# Side-chain swaps in a minibinder against a bacterial dUTPase

An exposed isoleucine on a strand of bacterial deoxyuridine 5'-triphosphate nucleotidohydrolase (dUTPase) marks this site, where helices 2 and 5 of a 92-residue minibinder come together. All structures and outcomes described here are computed predictions, and none has been checked at the bench.

Target sequence: MVQVSILRLEHAADLPLPAYETAHAAGMDLMACIPADITLGPGERAIIPAGFAIALPEGFEAQVRPRSGLAAKHGITVLNAPGTIDADYRGEVGVILINLGQTAFAISRGMRIAQMVVAPVSRAQWREAESLDDTQRGTGGFGSTGTGKKG

Starting binder: SRFRRYAALLERPDVDLATARNALYDVGIGAQFYRGDPEYRPEIIEFLRKAAEVFRDDPERRARIERFLEVFRDHPGDDELFMDALMELMER

Computed backbone of the complex, before any changes:
Amino acid sequence: MVQVSILRLEHAADLPLPAYETAHAAGMDLMACIPADITLGPGERAIIPAGFAIALPEGFEAQVRPRSGLAAKHGITVLNAPGTIDADYRGEVGVILINLGQTAFAISRGMRIAQMVVAPVSRAQWREAESLDDTQRGTGGFGSTGTGKKG
Amino acid sequence: SRFRRYAALLERPDVDLATARNALYDVGIGAQFYRGDPEYRPEIIEFLRKAAEVFRDDPERRARIERFLEVFRDHPGDDELFMDALMELMER
């Protein structure tokens, strides 16, 4: 369990904060905090405000991901998935929603349009090398003829 | 309205640039929904002008704010141009 401060913004006063739906849920649903219904035609996109801001502890990120049902049934996805929220971002969480389906999709206030996953994140520190060791997969990413690698 | 409150926030002598940037992001996202709204358009325009002044020493961000202001003010019906300007505004 990680502590995350959350600020409900004033235009979200009537909406619940995100919550995990089940004990084993990896993410929390995000609701559209829009003043009036909007419609995304095929290929259209918008940044949908979620109505809150968060303060993640150092070493953590949040990712905005599509809901599988919206993607499968309607072609609605998060354009920049996974939409990364850095630990020092304090603005409103926004969902860049795009309609990749063939029909218009209506979004209403309070609709669950995405999910957010909070996760630890590693920072890389490079060690420059002159070569990389071979692996079994090695340079044969396109169906190599051999199974052996140098030992 | 929240847009007037955000504009007032930028006038406070103790406002820091991180706070101003967060207000900028919030107003930018909100502006999508008020492009034709005669009550809120002037408030959003005023906020964007003040934000450009706050970021005068960050020329890249100031340029993004000024472009978004121009698009919001002068091209409210051009969805593609609006989204391009908004995405630039949201860059770190």
């Amino acid at each position: 369990m990680v502590q995350v401060s959350i600020l409900r913004l004033e235009h979200a006063a009537d909406l619940p904060l995100p919550a995990y739906e089940t004990a084993h849920a990896a993410g929390m649903d995000l609701m559209a905090c829009i003043p009036a219904d909007i419609t995304l035609g095929p290929g259209e996109r918008a940044i949908i405000p979620a109505g809150f801001a968060i303060a993640l502890p150092e070493g953590f990120e949040a990712q905005v991901r599509p809901r599988s049902g919206l993607a499968a049934k309607h072609g609605i996805t998060v354009l920049n998935a996974p939409g990364t929220i850095d630990a020092d971002y304090r603005g409103e969480v926004g969902v860049i929603l795009i309609n990749l389906g063939q029909t218009a999709f209506a979004i209403s206030r309070g609709m669950r349009i995405a999910q957010m996953v909070v996760a630890p994140v590693s920072r890389a520190q490079w060690r420059e090398a002159e070569s990389l060791d071979d692996t079994q997969r090695g340079t044969g990413g396109f169906g190599s003829t051999g199974t052996g690698k140098k030992g | 309205s929240r847009f007037r409150r955000y504009a007032a926030l930028l006038e406070r002598p103790d406002v820091d640039l991180a706070t101003a940037r967060n207000a900028l992001y919030d107003v930018g996202i909100g502006a999508q929904f008020y492009r034709g709204d005669p009550e809120y358009r002037p408030e959003i325009i005023e906020f964007l002008r003040k934000a450009a002044e706050v970021f005068r020493d960050d020329p890249e961000r100031r340029a993004r704010i000024e472009r978004f202001l121009e698009v919001f003010r002068d091209h409210p019906g051009d969805d593609e141009l609006f989204m391009d300007a908004l995405m630039e505004l949201m860059e770190r």

Each variant is compared with its parent, the best design up to that point.

## D79K

D79K, in binder helix 5, gives a predicted gain. The aspartate has no steady partner on the target, whereas the lysine forms a salt bridge with target E44. Placing a positive charge near this acidic side chain probably explains the benefit, which comes even though binder R2 and N22 give up some packing. K79 is carried forward.

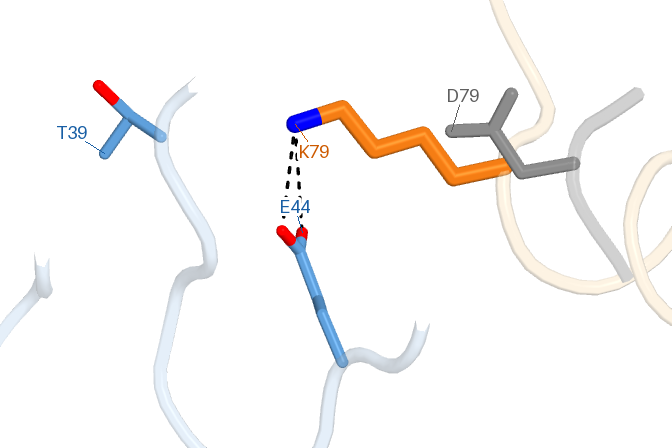
D79K beside target T39 and E44, with the old side chain in gray, the new one in orange and target residues in blue. Each close-up shows one of several predicted models, with close polar atoms joined by dashes; some don't hold up in repeat predictions, and the text doesn't count them.

## F33E

F33E, in helix 2, is predicted to be strongly deleterious. The parent's phenyl ring rests among target I34, P35, I38 and P49, and with glutamate the binder cannot be placed reliably. A carboxylate would presumably lose its surrounding water in this nonpolar patch and find no partner to compensate. F33 stays.

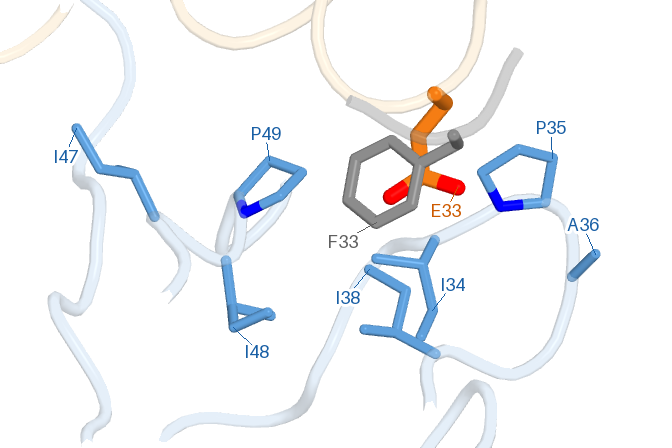
F33E among target I34, P35, A36, I38, I47, I48 and P49.

## K79L

With K79L, the modelled interaction gets much weaker. Leucine only grazes target E44 and cannot replace the salt bridge, while added packing by binder N22 and Y25 does not offset the loss. Since lysine beats both aspartate and leucine, its positive charge appears to matter beyond simply removing an acid. The parent keeps K79.

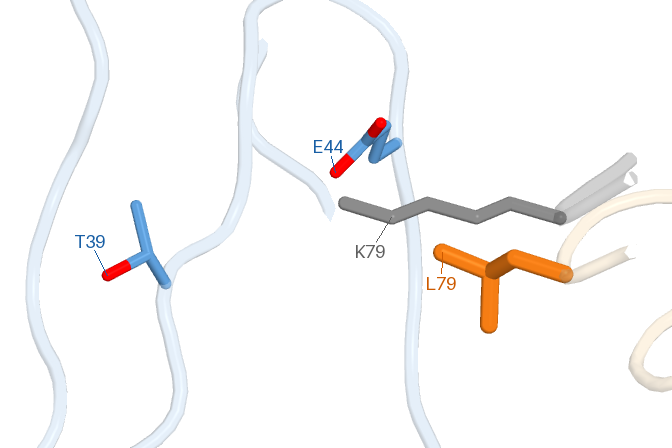
K79L near target T39 and E44.

## I29M

The helix 2 swap I29M is predicted to stabilize the complex. Methionine keeps isoleucine's contacts with target I47 and P49 and also reaches E92. Nearby, binder N22 settles against target R90 and G91, and binder Y25 against target Y89. A longer, unbranched side chain may let the helix sit better along this loop. M29 joins the parent.

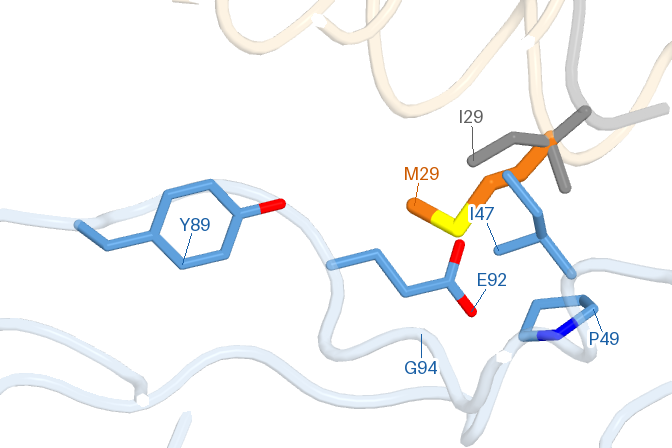
I29M with target I47, P49, Y89, E92 and G94.

## R2A/M29Y

R2A/M29Y brings a large predicted loss. In the parent, R2 of helix 1 lies against target E10 and H11, with a backbone hydrogen bond to E10, while M29 touches target I47, P49 and E92. The variant has no dependable bound arrangement. Tyrosine may be too bulky, or alanine may give up a useful edge contact, but the pair does not separate these effects. Neither swap is kept.

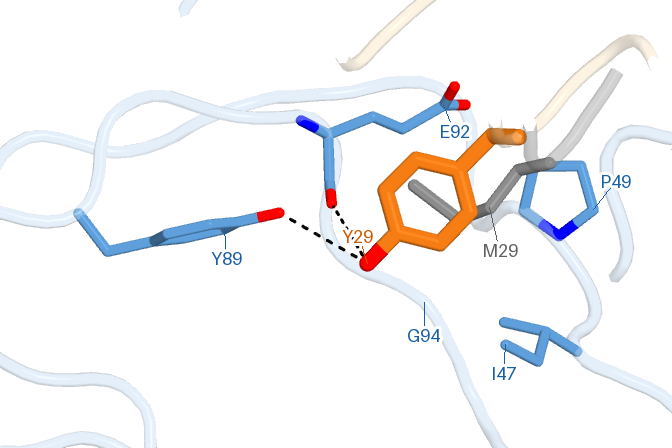
M29Y shown against target I47, P49, Y89, E92 and G94.

## N22D/D74N

The N22D/D74N variant is predicted to bind more tightly. In helix 2, N22 touches target R90 and G91; D22 instead lies against Y89 and G91 and hydrogen-bonds to the R90 backbone. Binder R2 adds a hydrogen bond to target H11, and binder D26 and M29 reach target G91 and G94, respectively.

Position 74, in helix 4, makes no lasting target contact in either form. D22 is thus the likelier contributor, as carboxylates are good acceptors for backbone amides, though neither swap is tested alone. Both are carried forward.

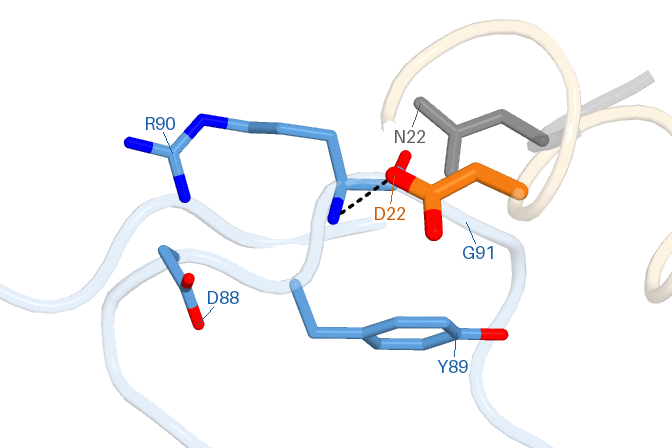
N22D alongside target D88, Y89, R90 and G91.

## R92Y

At the binder's C-terminus, R92Y is predicted to be deleterious. Arginine forms a salt bridge with target D86, whereas tyrosine leans on target I96. The new nonpolar contact seems to be worth less than the charge pair with this acidic loop, and R92 remains.

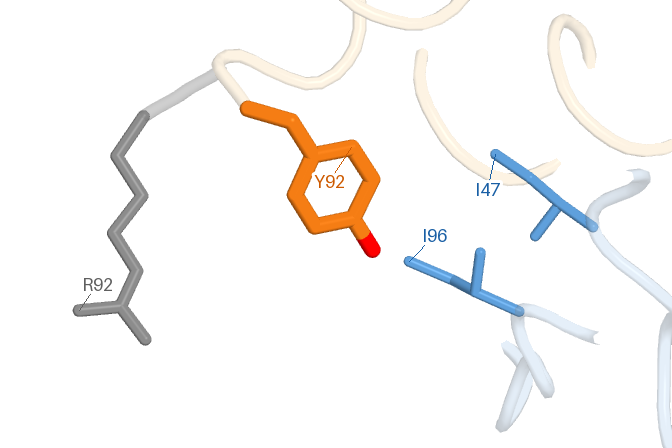
R92Y with target I47 and I96, the old binder overlaid on the new pose.

## M29I

Reversing the earlier swap with M29I makes the modelled interaction much weaker. Isoleucine still meets target I47 and P49 but falls short of E92 and G94, and binder D22 loses its hold on target Y89, R90 and G91. New contacts from binder K79 to target T39 and E44 do not compensate. This supports the idea that methionine helps seat helix 2 against the target loop. M29 stays.

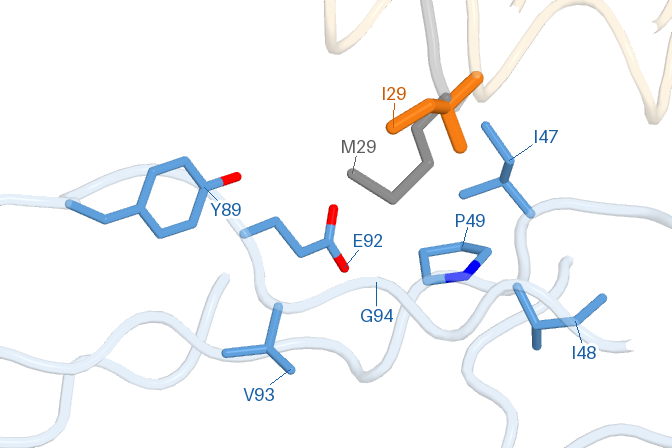
M29I with target residues including I47, P49, E92 and G94.

## D22K/K79Q

D22K/K79Q is predicted to destabilize the complex substantially. K22 touches target R90 and G91 but lacks aspartate's backbone hydrogen bond and its Y89 contact. K79, which only brushes target E44 in this parent, gives way to a glutamine that hydrogen-bonds to the target R45 backbone. Binder D26 and M90 also lose packing. Lysine's inability to accept a hydrogen bond at position 22 is a plausible cause, although either swap could contribute. The parent is unchanged.

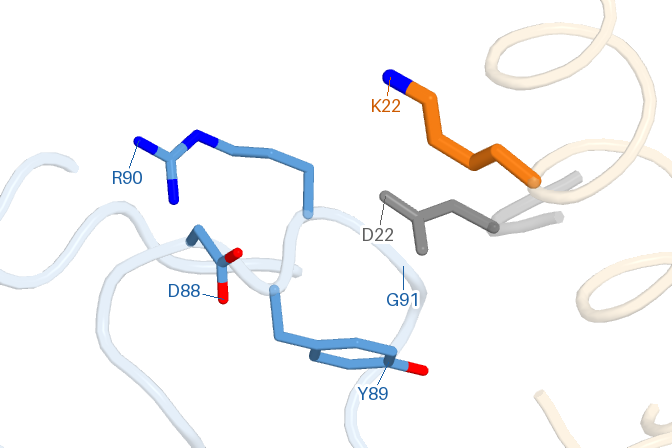
D22K next to target D88, Y89, R90 and G91.

## M87F

M87F, in helix 5, is predicted to be roughly neutral. Both side chains cover target R45 and I47, and the ring additionally reaches I96. There seems to be room for a larger hydrophobic group, but the added contact brings no clear benefit. M87 is retained.

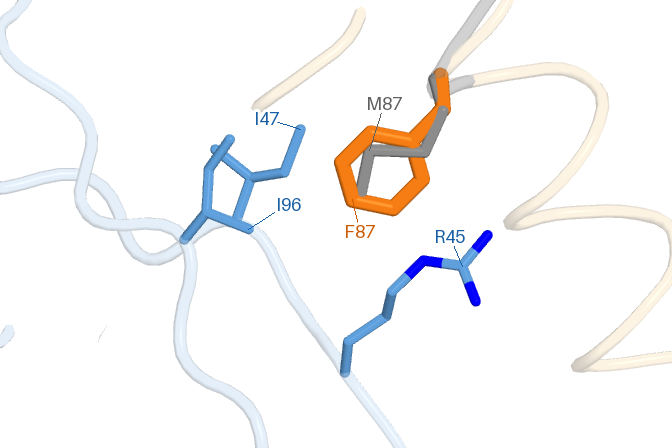
M87F facing target R45, I47 and I96.

## Q32L/M83W

A large predicted loss follows Q32L/M83W. The parent's Q32, in helix 2, rests on target I47 and hydrogen-bonds to its backbone, while M83, in helix 5, lies over target R45 and A46. The variant's placement is too uncertain to assign contacts. Leucine cannot supply that hydrogen bond and tryptophan may crowd the strand, but their shares of the loss are unresolved. Both swaps are dropped.

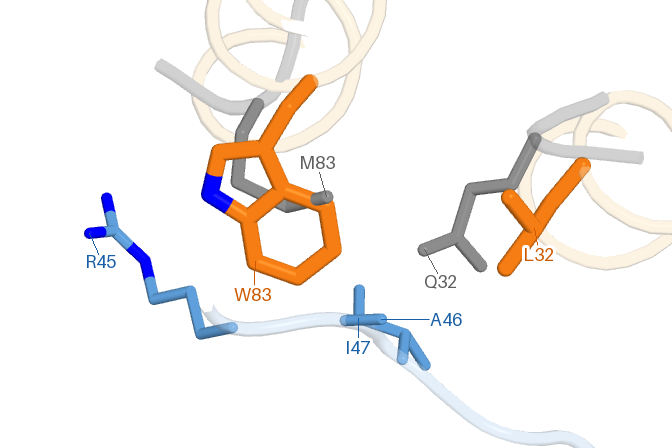
Q32L and M83W around target R45, A46 and I47.

## Y34R

With Y34R, in the loop after helix 2, the design is predicted to bind more weakly. Both residues touch target P35, and binder D22 and Y25 even gain packing, so the contacts do not explain the loss. An aromatic ring may simply suit the proline surface better. Y34 stays.

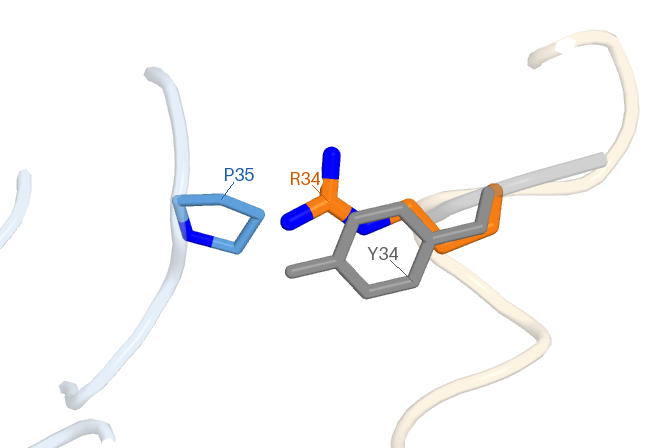
Y34R beside target P35.

## R5F/M87A

R5F/M87A is predicted to destabilize the complex. In helix 1, the salt bridge from R5 to target E10 disappears, and in helix 5, so does M87's packing against target R45 and I47. Neither replacement finds a steady partner, and binder M90 also leaves I47. The lost charge pair, the lost nonpolar cover or both may be responsible. The parent keeps R5 and M87.

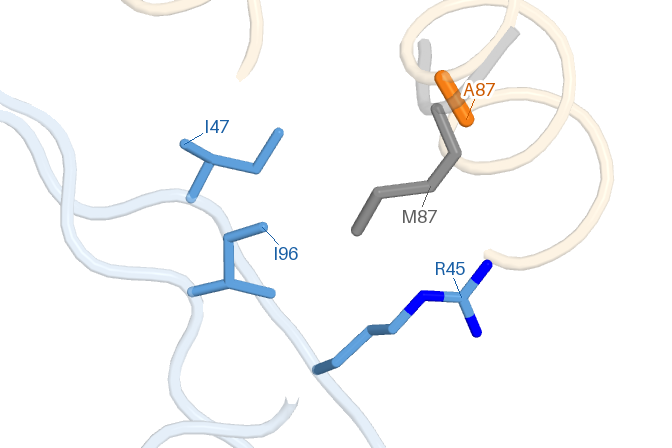
M87A opposite target R45, I47 and I96.

## D26I

D26I, in helix 2, leaves the modelled interaction essentially unchanged. Aspartate touches target G91 and E92 and hydrogen-bonds to the E92 backbone, but also sits near that residue's negative charge. Isoleucine contacts target L9 instead. Packing shifts elsewhere, and binder D22 loses its hydrogen bond to target R90. Relief of repulsion and new nonpolar contacts may balance the lost bonds. D26 remains.

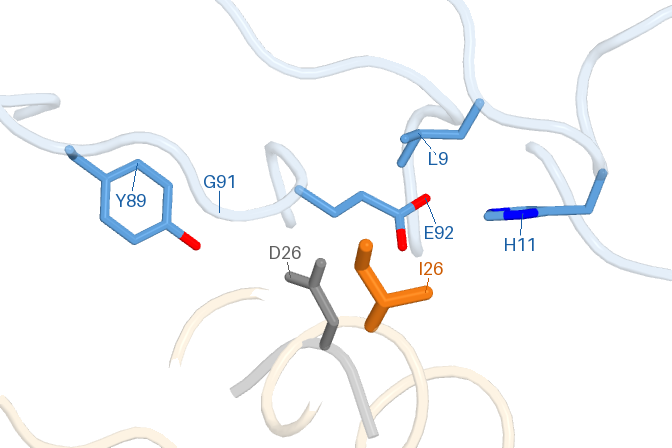
D26I amid target L9, H11, Y89, G91 and E92.

## Q32L

On its own, Q32L gives a predicted loss. The hydrogen bond to the target I47 backbone is gone, and leucine only skims target I38, A46 and I47. Extra packing by binder Y25 and M87 does not make up for it, suggesting that this strand edge prefers a polar partner. The loss is milder than with Q32L/M83W, which implies that tryptophan adds a penalty in that pair. Q32 is kept.

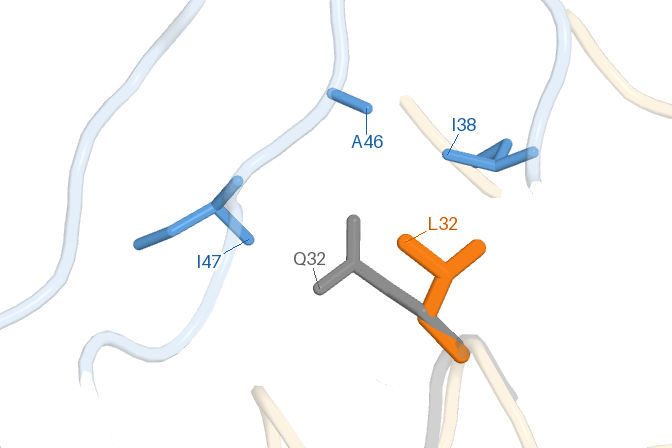
Q32L near target I38, A46 and I47.

## N22D/I29M/D74N/D79K

The best design overall carries N22D/I29M/D74N/D79K. It is predicted to bind much more tightly than the starting binder, and its interface is modelled with confidence.

Final binder: SRFRRYAALLERPDVDLATARDALYDVGMGAQFYRGDPEYRPEIIEFLRKAAEVFRDDPERRARIERFLEVFRNHPGDKELFMDALMELMER

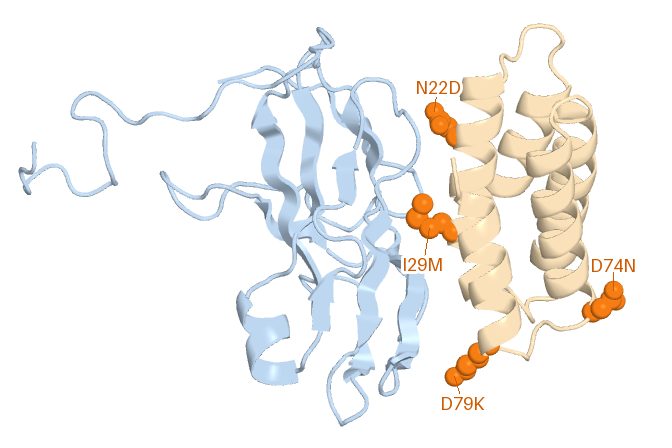
The final complex, with the target in pale blue, the binder in pale orange and side chains that differ from the start as orange spheres.

## What this target wants from a binder

The predictions favor nonpolar cover around target I47 and P49. On binder helix 2, this means an aromatic F33 and a long, flexible M29, with Y34 just beyond against target P35. Helix 5 contributes M83, L86, M87 and M90, and position 87 accepts phenylalanine about as well as methionine.

Around that core, they favor polar partners for the target backbone: Q32 for I47 and, less certainly, D22 for R90. Position 26 tolerates aspartate or isoleucine. At the rim, basic binder residues suit the target's acids, with K79 near E44, R92 at D86 and possibly R5 at E10, although the K79 salt bridge does not persist in the final model.

The predictions argue against an acid at binder position 33, isoleucine at 29, leucine at 32 or 79, arginine at 34 and tyrosine at 92. Large aromatics at 29 and 83 also look risky, though both appear only in paired swaps.